Editing a minibinder against a DUF2584 family protein

The surface this binder covers combines an exposed strand with a neighbouring patch of mostly hydrophobic side chains. It belongs to the target, a DUF2584 family protein from Cyanophyceae. All structures and binding outcomes here come from computation, not measurement.

Target sequence: MGMPCEVNSILKLKRSQGFPDHLKVGVKHQTSKEGYRIIPIDVPIALVDEDWVAHADIVIRKLTWENNKTTMEFEIKRIYSHPLSVK

Starting binder, 92 residues: SNVGYLNNLIIYYNPIYQGGLYPPIDIEKPVEFTEEDQKKSKEEVVEEIFKLFEKDIEEKVDPKILEDVKETLRLYLDKIVEQMKILYKKFN

Structure prediction before any mutation:
Amino acid sequence: MGMPCEVNSILKLKRSQGFPDHLKVGVKHQTSKEGYRIIPIDVPIALVDEDWVAHADIVIRKLTWENNKTTMEFEIKRIYSHPLSVK
Amino acid sequence: SNVGYLNNLIIYYNPIYQGGLYPPIDIEKPVEFTEEDQKKSKEEVVEEIFKLFEKDIEEKVDPKILEDVKETLRLYLDKIVEQMKILYKKFN
């Protein structure tokens, strides 16, 4: 049996998972999600809220895997003037 | 052999960042990552995975930006496969 693992090309966060209250370019954040996940690091990806609306480009700098959780360190790179629905 | 699943690979394009790509492209493909993949070069695994998505991208993406979209996907997959190898090694 192989290693089941999600691969995500965006970072989707609920408020309870640490979606930032205020988006500010250059600010670094840390958050965790359940399960082992792979997300592209060191490239811009969309930060998406629980309603599937993208608000910003972020860059993930580090992924850590422990106790069936993925911890992500990310930096906000650019805030969209017009948030985009991605569904 | 060990089998990793790469699923829900969703390629999202921010129009301003990606030079005007519209709208986000939502492609999902299950992918396996095995001991054999761990032994291959990252570049070889990236190309194998890229080929699973290539036809869907060609069908959905404006031809004027298609090669830029393909290049971006390869860049993302490079980072994804790098992390797959790290995760695989951690737990095997």

Each candidate edits the running best, initially this binder, and is compared with it. Residues are the binder's unless identified as the target's.

Does Gly4 to Asp reduce the binder's affinity for the target? Prediction: yes, it reduces it. This loop glycine grazes target Met3, while aspartate finds no lasting partner. The binder moves, and Asn7 in its first strand loses backbone hydrogen bonding to target Val7. Glycine's flexibility may help that strand settle.

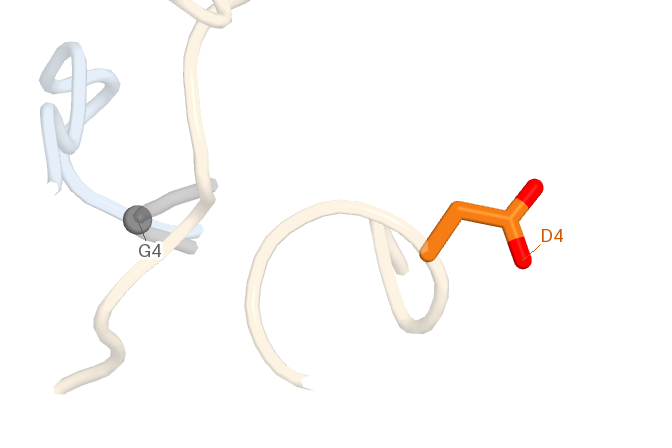
Gly4 to Asp, with the old binder overlaid on the new pose, the old side chain gray and the new orange; target residues, otherwise blue, are too distant to draw. The close-ups each come from a single predicted structure, whose polar contacts are dashed; the discussion ignores those that don't recur across predictions.

Would an Ile80 to Phe candidate bind better or worse than the running best? Prediction: much worse. From the third helix, isoleucine nestles against target Val7, Ile38 and Pro40. With phenylalanine, the binder cannot be placed reliably, perhaps because the rigid ring is too bulky for that space.

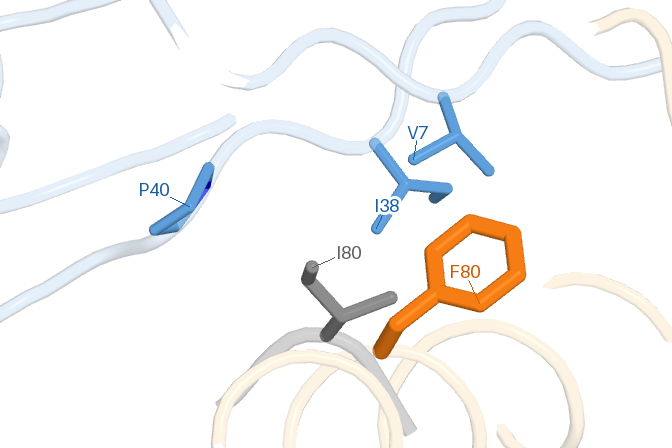
Ile80 to Phe, with target Val7, Ile38 and Pro40.

Does combining Tyr13 to Glu with Gln83 to Leu strengthen, weaken or preserve binding? Prediction: it weakens it greatly. Leu83 keeps glutamine's contacts from the helix to target Ile38, Ile41, Leu63 and Trp65, and strand position 13 has no stable contact before or after. Yet the binder shifts, pulling Leu6 and Asn7 off target Val7. Local contacts do not reveal which edit is responsible.

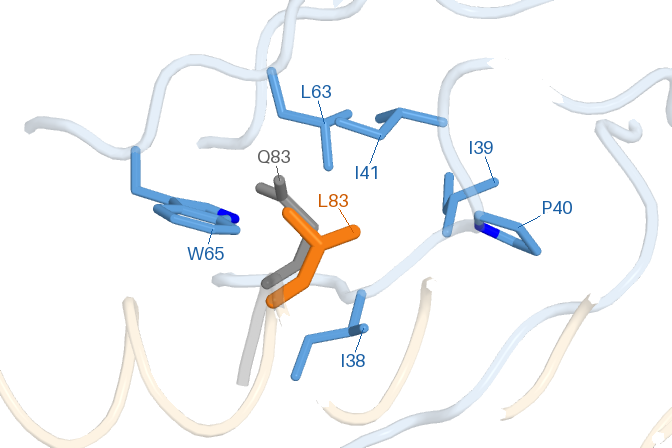
Gln83 to Leu, with target residues including Ile38, Ile41, Leu63 and Trp65.

What does Val3 to Ile do to target engagement? Prediction: probably no change. The loop valine skims target Met3 and Pro4, and the slightly larger isoleucine rests more fully on that methionine. Asn7 loses its backbone pairing with target Val7, so gain and loss may cancel.

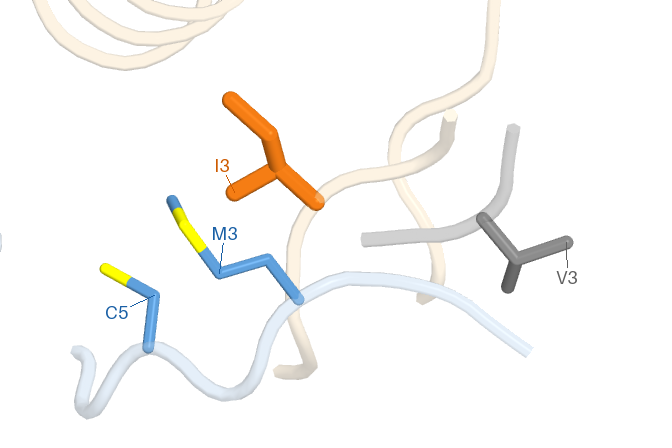
Val3 to Ile, overlaid, with target Met3 and Cys5.

True or false: a candidate with Gly4 to Asp and Lys64 to Glu binds about as well as the running best? Prediction: false, it binds worse. Position 4 trades its faint touch on target Met3 for a salt bridge to target Arg78, while loop position 64 stays out of contact. The binder again slips from its pairing with target Val7, and the new charge pair apparently cannot compensate.

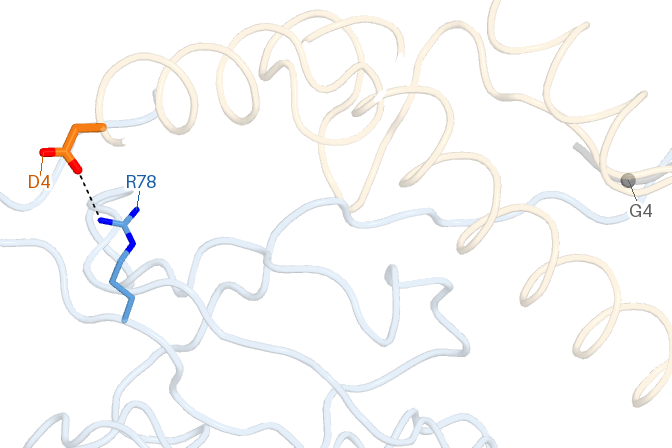
Gly4 to Asp, overlaid, with target Arg78.

Do Tyr12 to Lys and Tyr88 to Trp reduce affinity? Prediction: yes, sharply. In the strand, lysine loses the contact that tyrosine's ring makes with target Val86. On the helix, tryptophan leans on target Met3, which Tyr88 hardly reaches. The binder also moves, bringing Glu28 near target Glu6, where like charges may repel. Neither edit can be singled out.

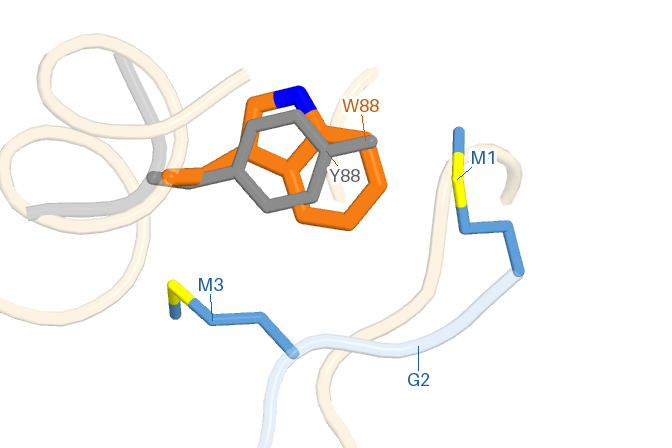
Tyr88 to Trp, with target Met1, Gly2 and Met3.

Does Tyr13 to Glu alone strengthen, weaken or preserve binding? Prediction: it weakens it greatly. Neither side chain holds on to the target, so direct contacts offer no explanation, but the binder shifts and Leu6 and Asn7 again leave target Val7. In the starting design, this edit does not need Gln83 to Leu to produce a large predicted loss.

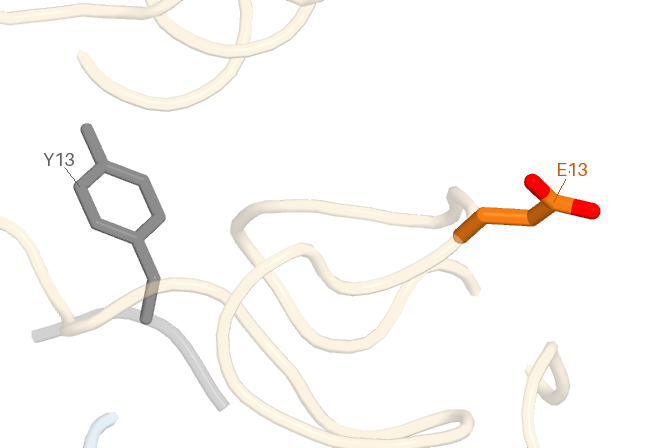
Tyr13 to Glu, overlaid, with no target residue near enough to draw.

How does Lys90 to Leu affect engagement? Prediction: probably weaker engagement. Both helix side chains lie against target Trp65. Elsewhere, Gln83 exchanges contact with target Leu63 for a hydrogen bond to the backbone of target Ile39, and Asn7 loses its pairing. Lysine's long, positively charged side chain may suit the aromatic face better.

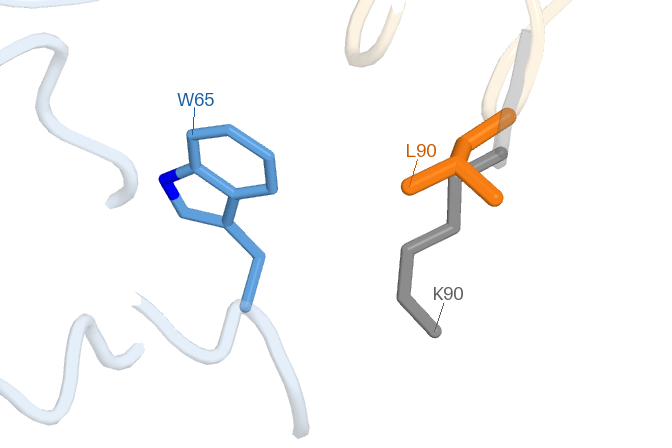
Lys90 to Leu, with target Trp65.

True or false: Asn8 to Leu leaves binding about the same? Prediction: false, the candidate binds better. Asparagine only brushes target Val7 and Asn8, and leucine makes no lasting contact, so the contacts do not explain the gain. Leucine may sit more comfortably in a strand. This candidate becomes the running best.

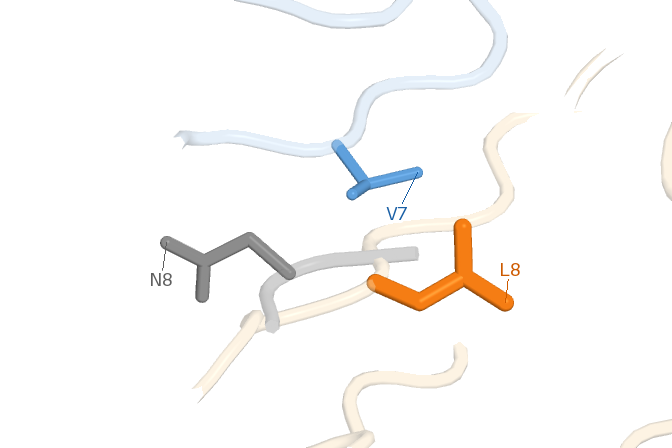
Binder Asn8 to Leu, with target Val7.

Does Tyr76 to Gln reduce affinity? Prediction: yes, by a lot. This helix tyrosine spreads across target Ser9, Pro40, Val43 and Ile45 and hydrogen bonds to the backbone of target Pro44. Glutamine retains only target Pro40. The site seems to favor a broad ring with a polar tip.

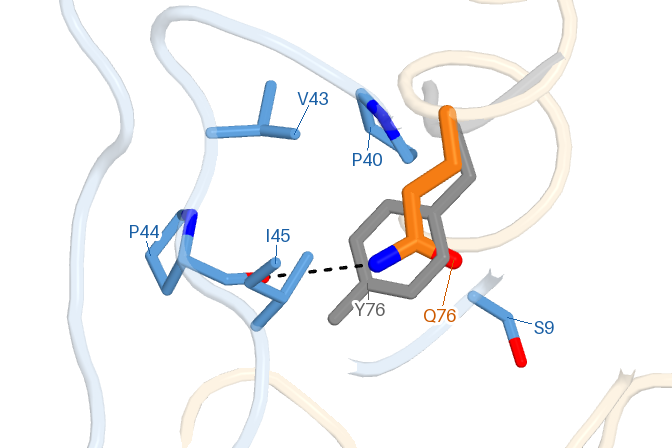
Tyr76 to Gln, with target Ser9, Pro40, Val43, Pro44 and Ile45.

Would Lys79 to Tyr with Ile80 to Glu bind better or worse? Prediction: far worse. The binder adopts a different placement. Tyr79 keeps target Pro40, swaps target Val43 for Ile41 and hydrogen bonds to the backbone of target Ile39. Glu80 keeps target Val7 but loses target Ile38 and Pro40. A charge in this greasy patch is a plausible cause, though the edits are not separated.

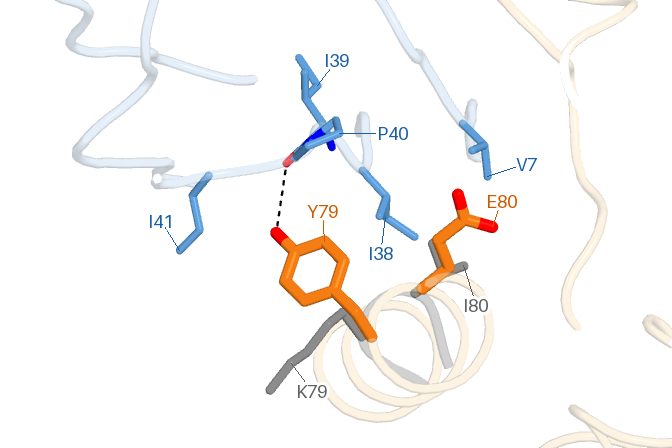
Lys79 to Tyr and Ile80 to Glu, overlaid, with target Val7 and Ile38 through Ile41.

Do Asn7 to Met and Phe91 to Leu strengthen, weaken or preserve binding? Prediction: they weaken it. Met7 gives up asparagine's now marginal contact with target Val7, while Leu91, like phenylalanine, meets target Met3 and Tyr36. The binder shifts, breaking the salt bridge from Asp26 to target Lys87. Either edit could be responsible.

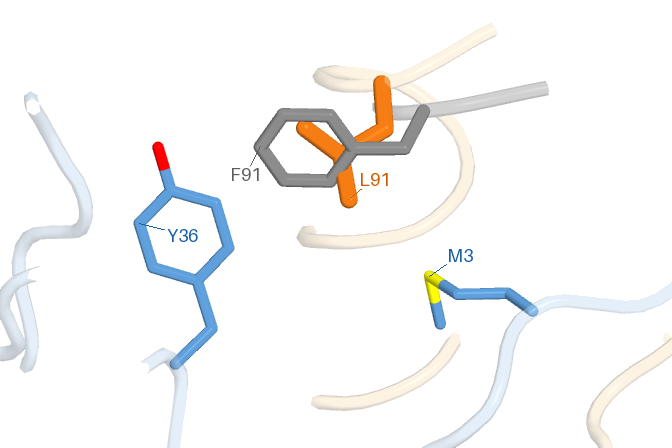
Phe91 to Leu, with target Met3 and Tyr36.

What does Gln38 to Glu mean for engagement? Prediction: probably no change. This position in the first helix has no regular target contact in either form, which may be why the added charge is tolerated. The edit is not kept.

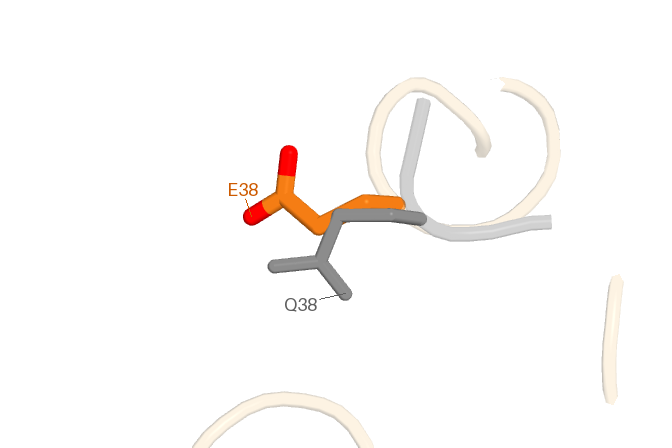
Gln38 to Glu, with no target residue near enough to draw.

True or false: Ile10 to Arg with Leu87 to Val matches the running best? Prediction: false, it binds far worse. Arg10 loses the isoleucine's light touch on target Ser9. The shorter Val87 keeps target Ile38 and Trp65 but exchanges target Cys5 for Met3. As the binder moves, its first strand sheds contacts with target Val7, Ser9 and Val86. Strand charge and looser helix packing could both contribute.

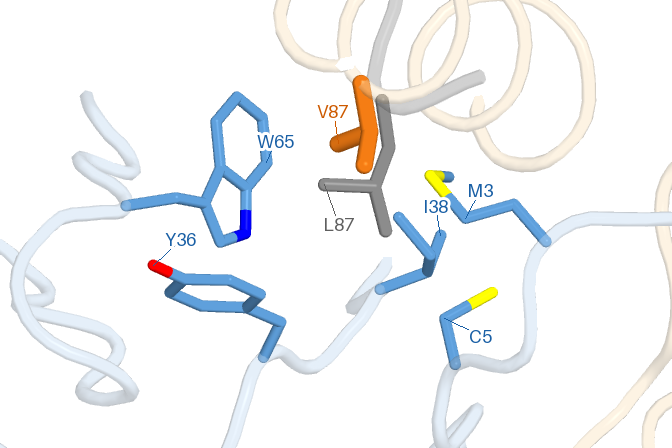
Leu87 to Val, with target Met3, Cys5, Tyr36, Ile38 and Trp65.

Would Tyr13 to Glu with Asp26 to Arg bind better or worse? Prediction: far better. Tyr13 in the running best lies against target Tyr80 and Leu84, whereas Glu13 meets target Ile10 and makes a backbone hydrogen bond to target Ser9. In the second strand, position 26 gives up its salt bridge to target Lys87 and only grazes target Trp52.

The first strand changes register, meaning that it slides to new partners, and Tyr5 now pairs backbone to backbone with target Met3. This realignment probably underlies the gain. Glu13 fares badly in the starting design, but here it has both Leu8 and Arg26 for company, and Arg26 is untested alone, so credit goes to the combination. Both edits join the running best.

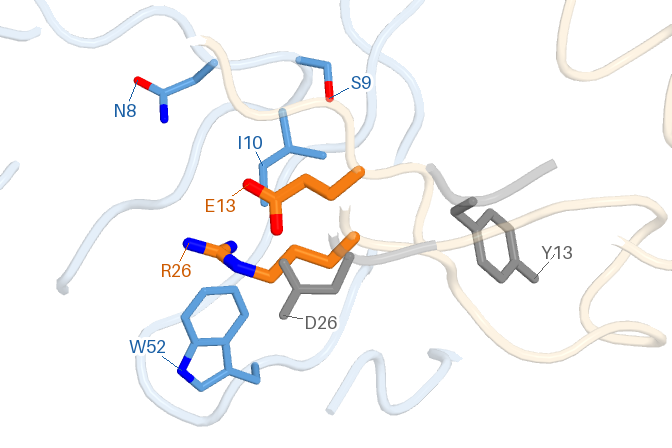
Tyr13 to Glu and Asp26 to Arg, overlaid, with target Asn8, Ser9, Ile10 and Trp52.

Does Pro24 to Leu reduce affinity? Prediction: yes, it does. Proline rests against target Val86, and leucine loses that contact despite its greater size. Proline's rigid ring may hold the loop in position.

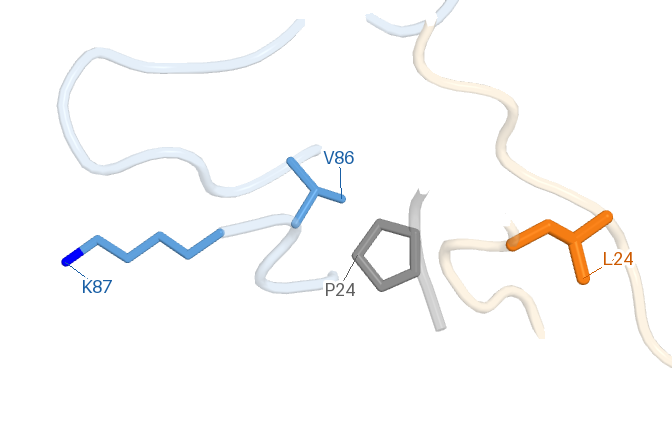
Pro24 to Leu, with target Val86 and Lys87.

Does Asn7 to Asp strengthen, weaken or preserve binding? Prediction: it weakens it severely. Asn7 now touches target Gly2 and pairs with the backbone of target Met3 and Cys5. Asp7 pairs with target Val7 instead, returning the strand toward its earlier register and stripping Tyr5 of its partners. The side chains are similar in shape, so charge may be what disfavors the newer alignment.

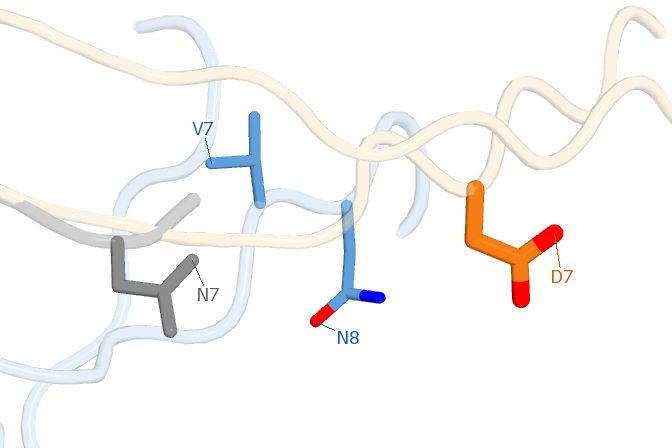
Asn7 to Asp, overlaid, with target Val7 and Asn8.

How does Val3 to Ile affect engagement in this running best? Prediction: probably no change. Valine scarcely reaches target Met1 and isoleucine has no settled contact, so little seems to depend on this loop position. Valine stays.

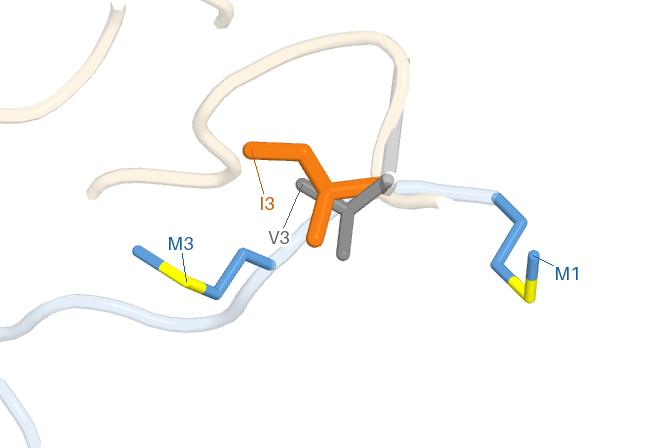
Val3 to Ile, overlaid, with target Met1 and Met3.

The best design overall carries Asn8 to Leu, Tyr13 to Glu and Asp26 to Arg, and is predicted to bind far better than the start, with a confidently modelled interface.

Final sequence: SNVGYLNLLIIYENPIYQGGLYPPIRIEKPVEFTEEDQKKSKEEVVEEIFKLFEKDIEEKVDPKILEDVKETLRLYLDKIVEQMKILYKKFN

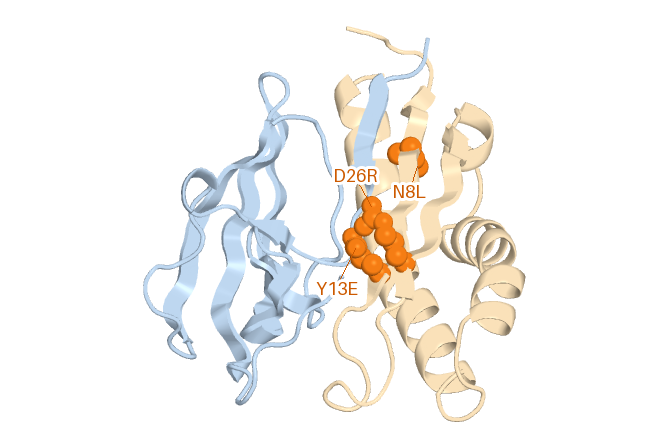
The final complex, with the target pale blue, the binder pale orange and side chains that differ from the start as orange spheres.

The predictions favor a binder that offers this target both a strand and a helix. In the strand, Tyr5, Asn7, Leu9 and Ile11 pair with the backbone of target Met3, Cys5 and Val7, while hydrophobic Leu8 now covers target Cys5 and Val7. This alignment favors neutral asparagine at position 7 and appears with Leu8, Glu13 and Arg26 together. Pro24 adds a loop contact with target Val86.

On the helix, the predictions favor aromatic Tyr76 across target Pro40, Val43 and Ile45, and aliphatic Ile80 against target Val7, Ile38 and Pro40. Lysine is preferred to leucine at position 90, beside target Trp65. Lys79, Gln83, Leu87 and Phe91 extend this face, although no candidate isolates their preferences.

The changes to avoid, by these predictions, are aspartate at 7, removing the ring at 76, leucine at 24, and a bulky ring or probably a charge at 80. Aspartate at 4 also fares poorly in the starting design. Strand edits deserve particular care, since even a residue with no target contact can alter how the whole binder is predicted to sit.